# Designing a minibinder against a Helotiales NTF2 domain protein

The target is a nuclear transport factor 2 domain-containing protein from Helotiales.

Target sequence: MGVPKDTTRNATEAFVLEFHATADSLTTDGLEKFYGKNAILRFGNEEEVKGVDGIRKFFEGVFPLLKSMKHELVDVDRIGNKIYQSVFITYVVKDDPEEREIKIPVLGKMFLIQDGEEEGKMSRFEVFANPSEVFARIEDVLNMA

Starting binder sequence: MRYSLASVAYFFGQQGFTAEERYELLRQVVRRFKGSDASTAEAIRYARRLVRRAKRRRRRRRR

Predicted starting complex, target first:
């Protein structure tokens, strides 16, 4: 009898949903639950961000520009030490008088640490997304004053 | 191609300012390059000048 697929998928989905909920809080608390100390973030076409402390500073730079962010998980697959997650993210830009909702498709690829004290945390997270509409709106709002 | 606002926001995040300070610094960059085709490198060079000015003002107040 084979191992039930639901057990592995359920654990993977729970990890991803908790990661999304942490991000949706728009705070940088709890990053160490998900990122290894030396993790690398590559967000879209931006330069790689090295280390959990660097990743914290990256998000501290961008989260204050947002009023809200909400992940909706479409699909998740784990293959070996990698997790692929297909999501939609709906953003609202801080101080946007229209409170315009901007929904974009995003793919995330997590690379999991396979042993040691940080086993199960990410050594690397790659985000494939085109955030241009969000940043265009941020720019527009920043110019309104 | 226009500069990456994300890259500028990330740069300011590394400088040790409060969220309010970073928001205002970012606003200054956006206004400086409004309607221009400035590169990310140009925007970051300007952002570095803003940071240097802000840090000089902090040192004067402590001295």
């Amino acid at each position: 009898m084979g191992v039930p697929k639901d057990t592995t998928r359920n654990a993977t989905e729970a990890f991803v949903l908790e990661f999304h909920a942490t991000a949706d809080s728009l705070t940088t608390d709890g990053l160490e639950k998900f990122y290894g100390k030396n993790a690398i973030l590559r967000f879209g076409n931006e330069e790689e961000v090295k280390g959990v402390d660097g990743i914290r500073k990256f998000f501290e730079g961008v989260f204050p520009l947002l009023k809200s962010m909400k992940h909706e998980l479409v699909d998740v697959d784990r293959i070996g030490n990698k997790i692929y997650q297909s999501v939609f993210i709906t953003y609202v830009v801080k101080d946007d008088p229209e409170e315009r909702e901007i929904k974009i498709p995003v793919l995330g690829k997590m690379f999991l640490i396979q042993d040691g004290e940080e086993e199960g945390k990410m050594s690397r997270f790659e985000v494939f997304a085109n955030p241009s509409e969000v940043f265009a709106r941020i720019e527009d709002v920043l110019n309104m004053a | 191609m226009r500069y990456s606002l994300a890259s500028v926001a990330y740069f300011f995040g590394q400088q040790g300012f409060t969220a309010e300070e970073r928001y205002e610094l970012l606003r200054q960059v956006v206004r400086r390059f409004k309607g221009s085709d400035a590169s990310t490198a140009e925007a970051i060079r300007y952002a570095r000048r803003l940071v240097r000015r802000a840090k000089r003002r902090r040192r004067r107040r402590r001295r």

Every structure and outcome here is computed rather than measured, with each effect judged by comparing predicted interfaces.

## Helix 2 and the binder's loops

The first trial changes K to R at position 34 and S to T at position 36 of the binder. K34 rests against the target's N143, while S36 has no steady contact. The pair is predicted to be neutral, so the starting design remains the current lead. R34 keeps N143 and adds a salt bridge to the target's D140, but an exposed ion pair competes with water and may be worth little.

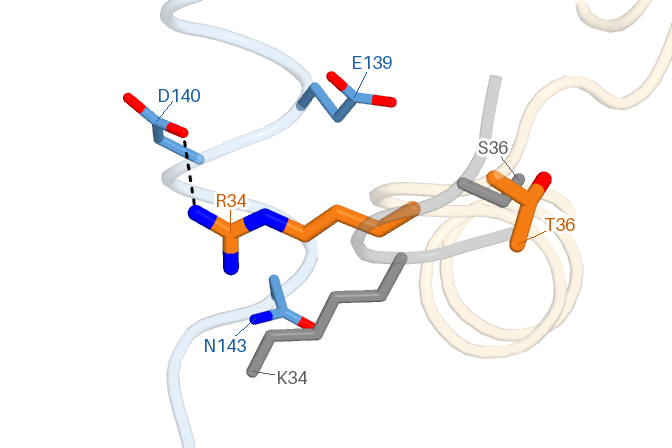
K34R and S36T near the target's E139, D140 and N143, with old side chains gray, new ones orange and target residues blue. The close-ups each come from a single predicted structure, whose polar contacts are dashed; the discussion ignores those that don't recur across predictions.

Next comes A to M at position 19, where the helix 2 alanine lies against the target's P64. The edit is predicted to be deleterious and is dropped. The variant has no reliable placement on the target, so any explanation is tentative, but methionine may be too long for this spot.

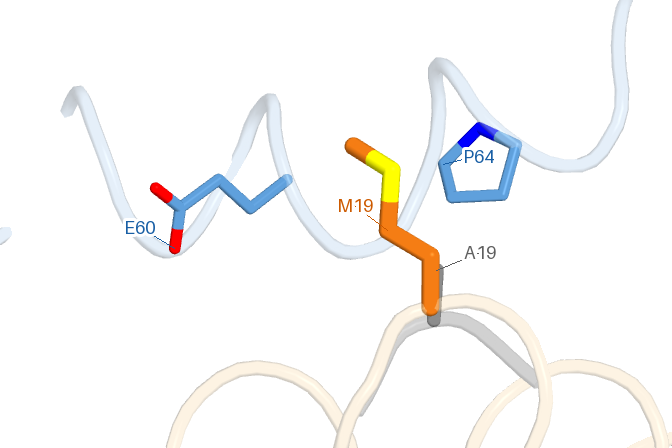
A19M beside the target's E60 and P64.

In the N-terminal loop, a trial combines R to E at position 2 with Y to D at position 3. R2 forms a salt bridge with the target's E139, which Y3 only grazes. The result is a predicted loss, and both edits are discarded. Again the binder cannot be placed with confidence. Acids near E139 plausibly turn attraction into repulsion, though neither edit is tested alone.

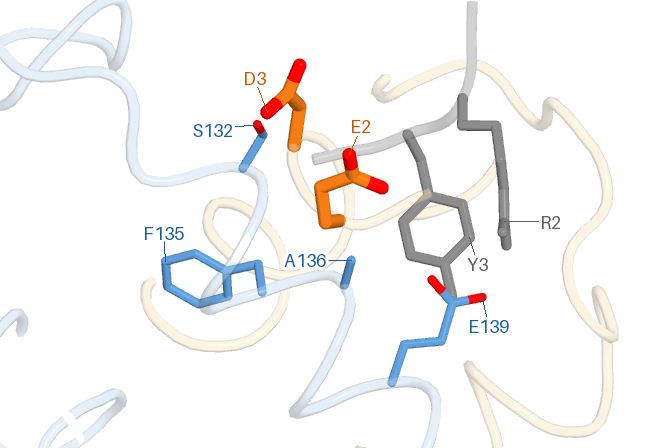
R2E and Y3D, overlaid on the earlier design's pose, with the target's S132, F135, A136 and E139.

Back on helix 2, the edit is R to K at position 22. R22 leans on the target's E60 and hydrogen bonds to its backbone. This is predicted to be harmless, and the current lead stands. Lysine keeps the hydrogen bond without the packing, suggesting that arginine's extra contact matters little.

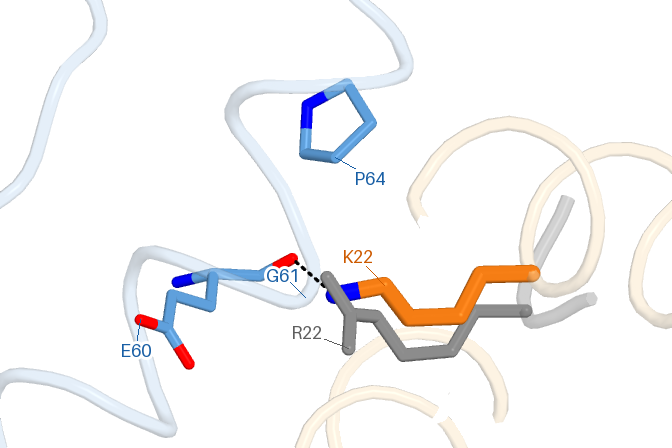
R22K with the target's E60, G61 and P64.

The following trial pairs R to L at position 22 with Y to R at position 23. R22 contacts the target's E60, while Y23 lies against L65, K94 and L142 and hydrogen bonds to D95. Together they bring a large predicted gain, and this variant becomes the current lead.

L22 now sits on the target's G61 and L65, and R23 runs alongside K94 to form a salt bridge with D95. The binder's R27 also picks up the target's A145. The likely benefit is a nonpolar side chain covering nonpolar surface, next to a positive charge meeting an acid. How the credit divides is unknown.

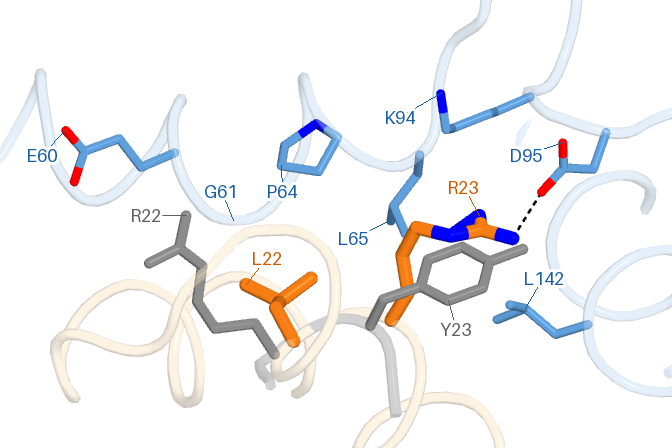
R22L and Y23R among the target's E60, G61, P64, L65, K94, D95 and L142.

## The face of helix 1

On helix 1, a trial changes G to H at position 13, where glycine barely reaches the target's K57, E60 and G61. The edit is computed to be unfavorable and is not kept. Histidine presses against these residues and hydrogen bonds to E60, and the binder's Y10 gains K57. However, the binder's L5 loses the target's E139, and R23 loses its packing on K94. A bulky ring here may nudge the whole binder out of position.

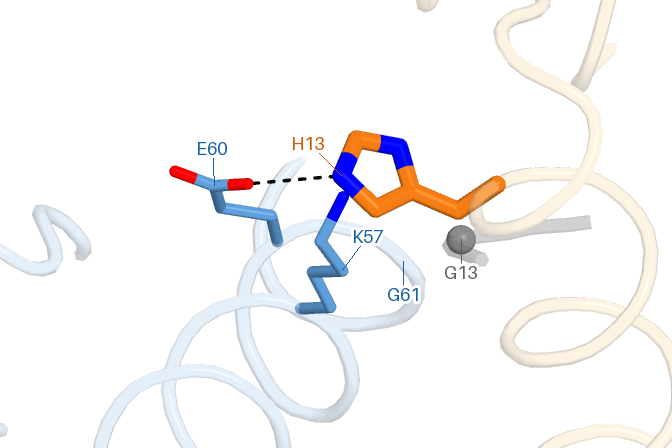
G13H facing the target's K57, E60 and G61.

A to L at position 6 arrives with V to Y at position 30. A6 touches the target's F135, and V30, on helix 2, touches E139 and L142. The combination is predicted to diminish binding, so the current lead is unchanged. L6 reaches further, to the target's F43, E46 and F58, while Y30 trades L142 for N143 and the binder's L5 loses E139. Giving up a nonpolar partner at position 30 could be the cost, but either edit might be responsible.

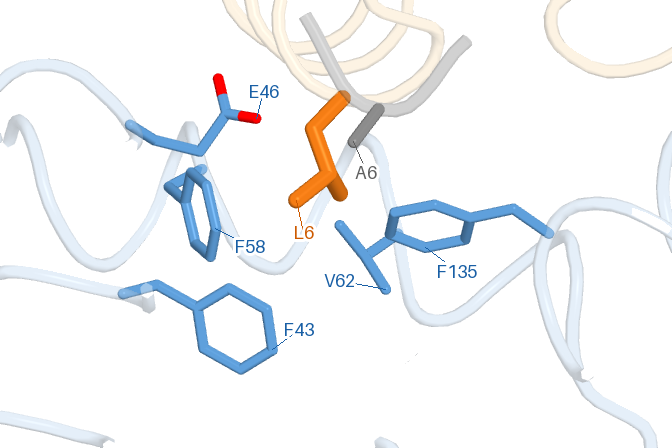
A6L with the target's F43, E46, F58, V62 and F135.

Then come A to E at position 9 and Y to V at position 10. A9 skims the target's G61 and L65, and Y10 lies across V49 and F58. The predicted loss is large, and the pair is set aside. E9 sits against the target's V62, and V10 reaches only F58. Contacts shift elsewhere too, with the binder's L5 losing the target's I138 and R27 no longer packing on L142. Placing a charge on nonpolar surface and removing an aromatic ring could each hurt.

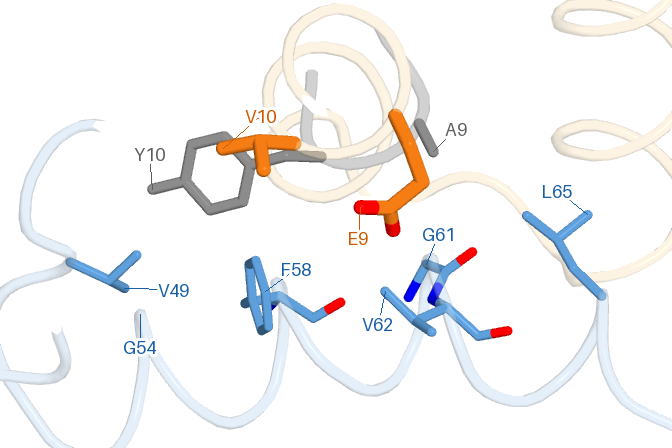
A9E and Y10V near the target's V49, G54, F58, G61, V62 and L65.

Another trial makes Y to W at position 10 and R to N at position 23. Y10 covers the target's V49 and F58, while R23 contacts K94 and pairs with D95. This is predicted to be strongly harmful, and neither edit carries forward. W10 keeps tyrosine's partners, but the short, uncharged N23 hardly meets the target. The missing salt bridge is the more obvious suspect, although tryptophan's bulk cannot be excluded.

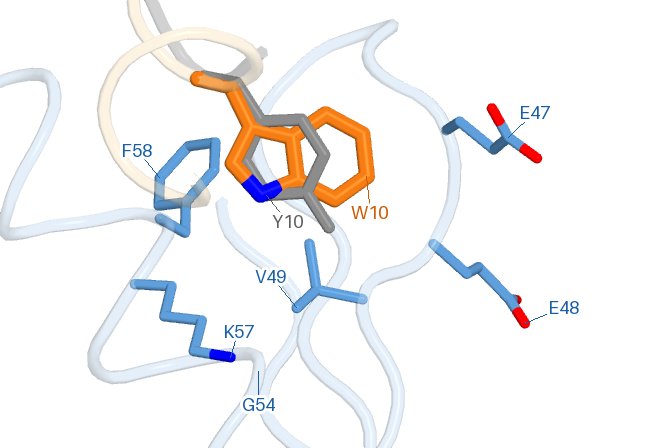
Y10W with the target's E47, E48, V49, G54, K57 and F58.

Y to F at position 10 removes just the hydroxyl from the ring lying on the target's V49 and F58. The predicted effect is neutral, so tyrosine stays. F10 holds F58 while slipping off V49, which suggests the hydroxyl is dispensable.

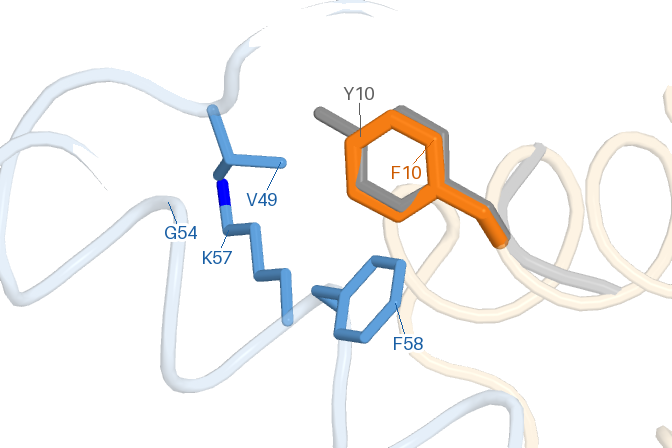
Y10F beside the target's V49, G54, K57 and F58.

## Around the target's E46 and C-terminus

The next edit is A to S at position 6, the alanine touching the target's F135. It is predicted to be harmless and is not adopted. Serine keeps that contact and adds a hydrogen bond to the target's E46, perhaps only replacing one that water already supplies.

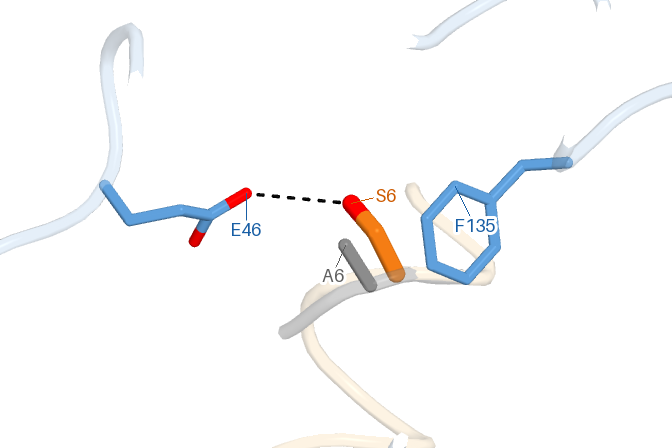
A6S with the target's E46 and F135.

R to K at position 31 alters a helix 2 residue that hydrogen bonds to the backbone of the target's last residue, A145. No real change is predicted, and the current lead stays. K31 loses the bond and merely brushes the target's N143, so this peripheral link seems to contribute little.

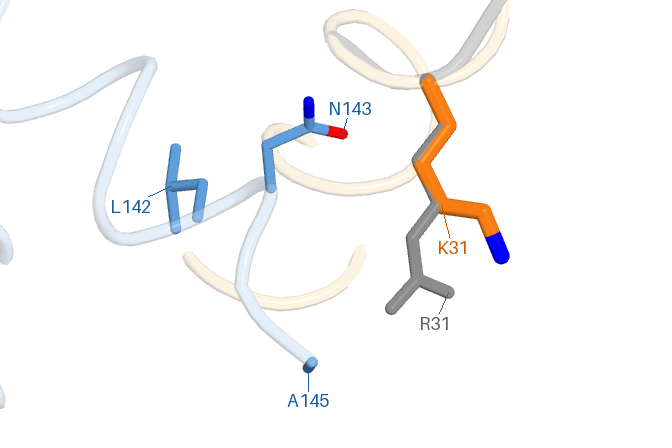
R31K near the target's L142, N143 and A145.

With S to A at position 7, the trial replaces a serine hydrogen bonded to the target's E46. The outcome is computed to be neutral, and serine is retained. A7 scarcely touches E46. As with the serine tried at position 6, a hydrogen bond to this acid appears to count for little.

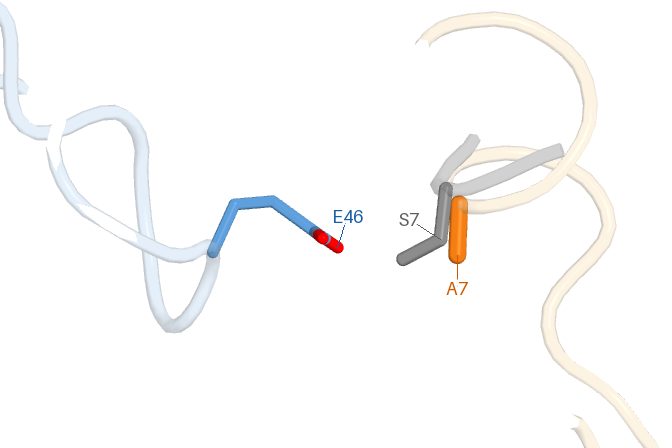
S7A next to the target's E46.

## Helix 1 against the target's F58 and its neighbors

A to M at position 6 returns to the alanine resting on the target's F135. This edit is predicted to boost binding, and the variant becomes the current lead. M6 extends among the target's F43, E46, F58, P131 and F135, and the binder's Y10 gains K57. A long, flexible, nonpolar chain probably fills an aromatic pocket that alanine and serine leave largely empty. Leucine entered it too, without reaching P131, but its companion edit prevents a fair comparison.

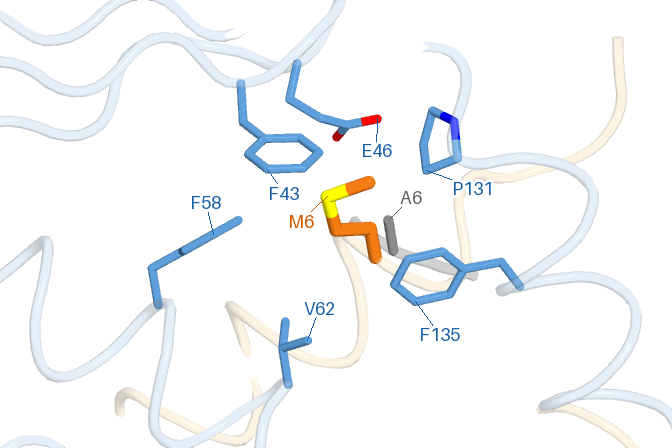
A6M among the target's F43, E46, F58, V62, P131 and F135.

G to A at position 13 adds a methyl group where glycine sits just short of the target's K57, E60 and G61. The change is predicted to be beneficial and joins the current lead. A13 settles against E60. Alanine likely closes a small gap without the crowding inferred for histidine, and it generally stabilizes helices better than glycine does.

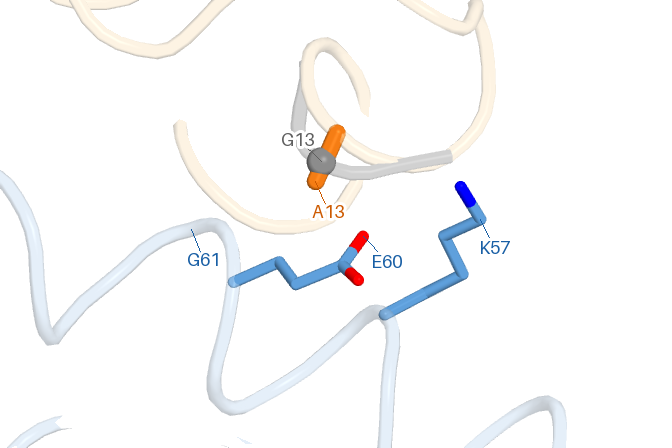
G13A facing the target's K57, E60 and G61.

Y to F at position 10 is now tried with R to A at position 60. Y10 lies on the target's V49, K57 and F58, while the binder's R60, in helix 3, has no lasting contact. The pair is predicted to be neutral and is left out. F10 keeps the same partners and A60 stays clear of the target, again suggesting that the ring matters more than its hydroxyl.

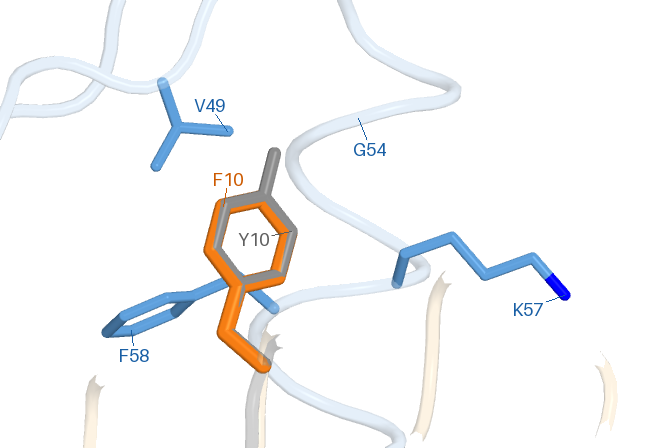
Y10F with the target's V49, G54, K57 and F58.

A further trial changes M to K at position 1 and M to K at position 6. M1 touches the target's E139, and M6 occupies the pocket lined by F43, F58, P131 and F135. The edits are computed to be unfavorable, so both methionines remain. K1 makes no steady contact, and K6 stays in the pocket but loses P131. Burying a charge among aromatic rings is a plausible cost, even with the target's E46 nearby, though position 1 may share the blame.

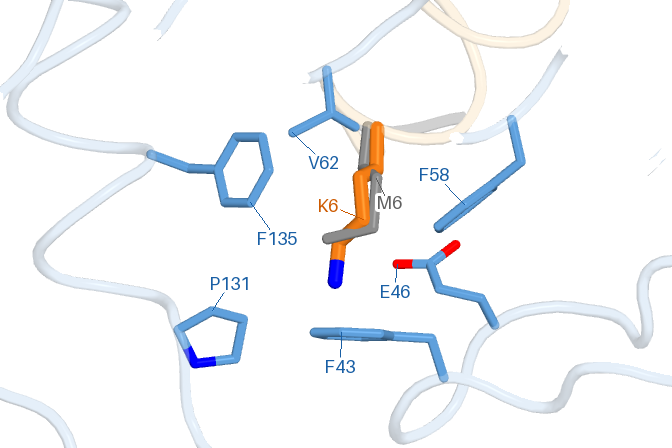
M6K among the target's F43, E46, F58, V62, P131 and F135.

## What this target wants

The best design carries M6, A13, L22 and R23. It has a confidently modelled interface and a large predicted gain over the start.

Final binder sequence: MRYSLMSVAYFFAQQGFTAEELRELLRQVVRRFKGSDASTAEAIRYARRLVRRAKRRRRRRRR

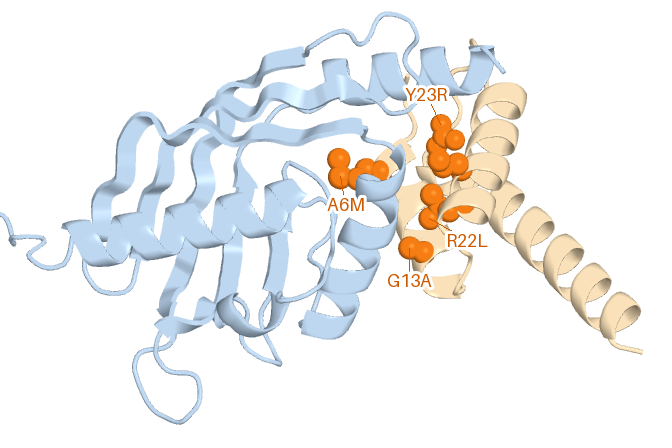
The final complex, with the target pale blue, the binder pale orange and side chains that differ from the start as orange spheres.

On helix 1, the predictions favor a long nonpolar side chain at position 6, reaching the target's F43, F58, P131 and F135. They are consistent with an aromatic ring at position 10, either tyrosine or phenylalanine, over the target's V49, K57 and F58. Small residues appear to suit the close approaches, with alanine at position 13 against the target's E60 and at position 19 against P64.

On helix 2, they favor leucine at position 22 together with arginine at position 23, which pairs with the target's D95. L22 is not among the final model's steady contacts, so its role is less certain. The binder's L5, L26 and R27, never varied, contact the target's F135, L65 and L142 respectively.

The predictions argue against bulk at positions 13 and 19. Less firmly, because these edits came in pairs, they discourage charge at positions 6 and 9, acids near the target's E139, and shortening positions 10 or 23. Gaining or losing a polar contact at the rim makes little predicted difference, and extra contacts appear to help only when the side chain fits its site.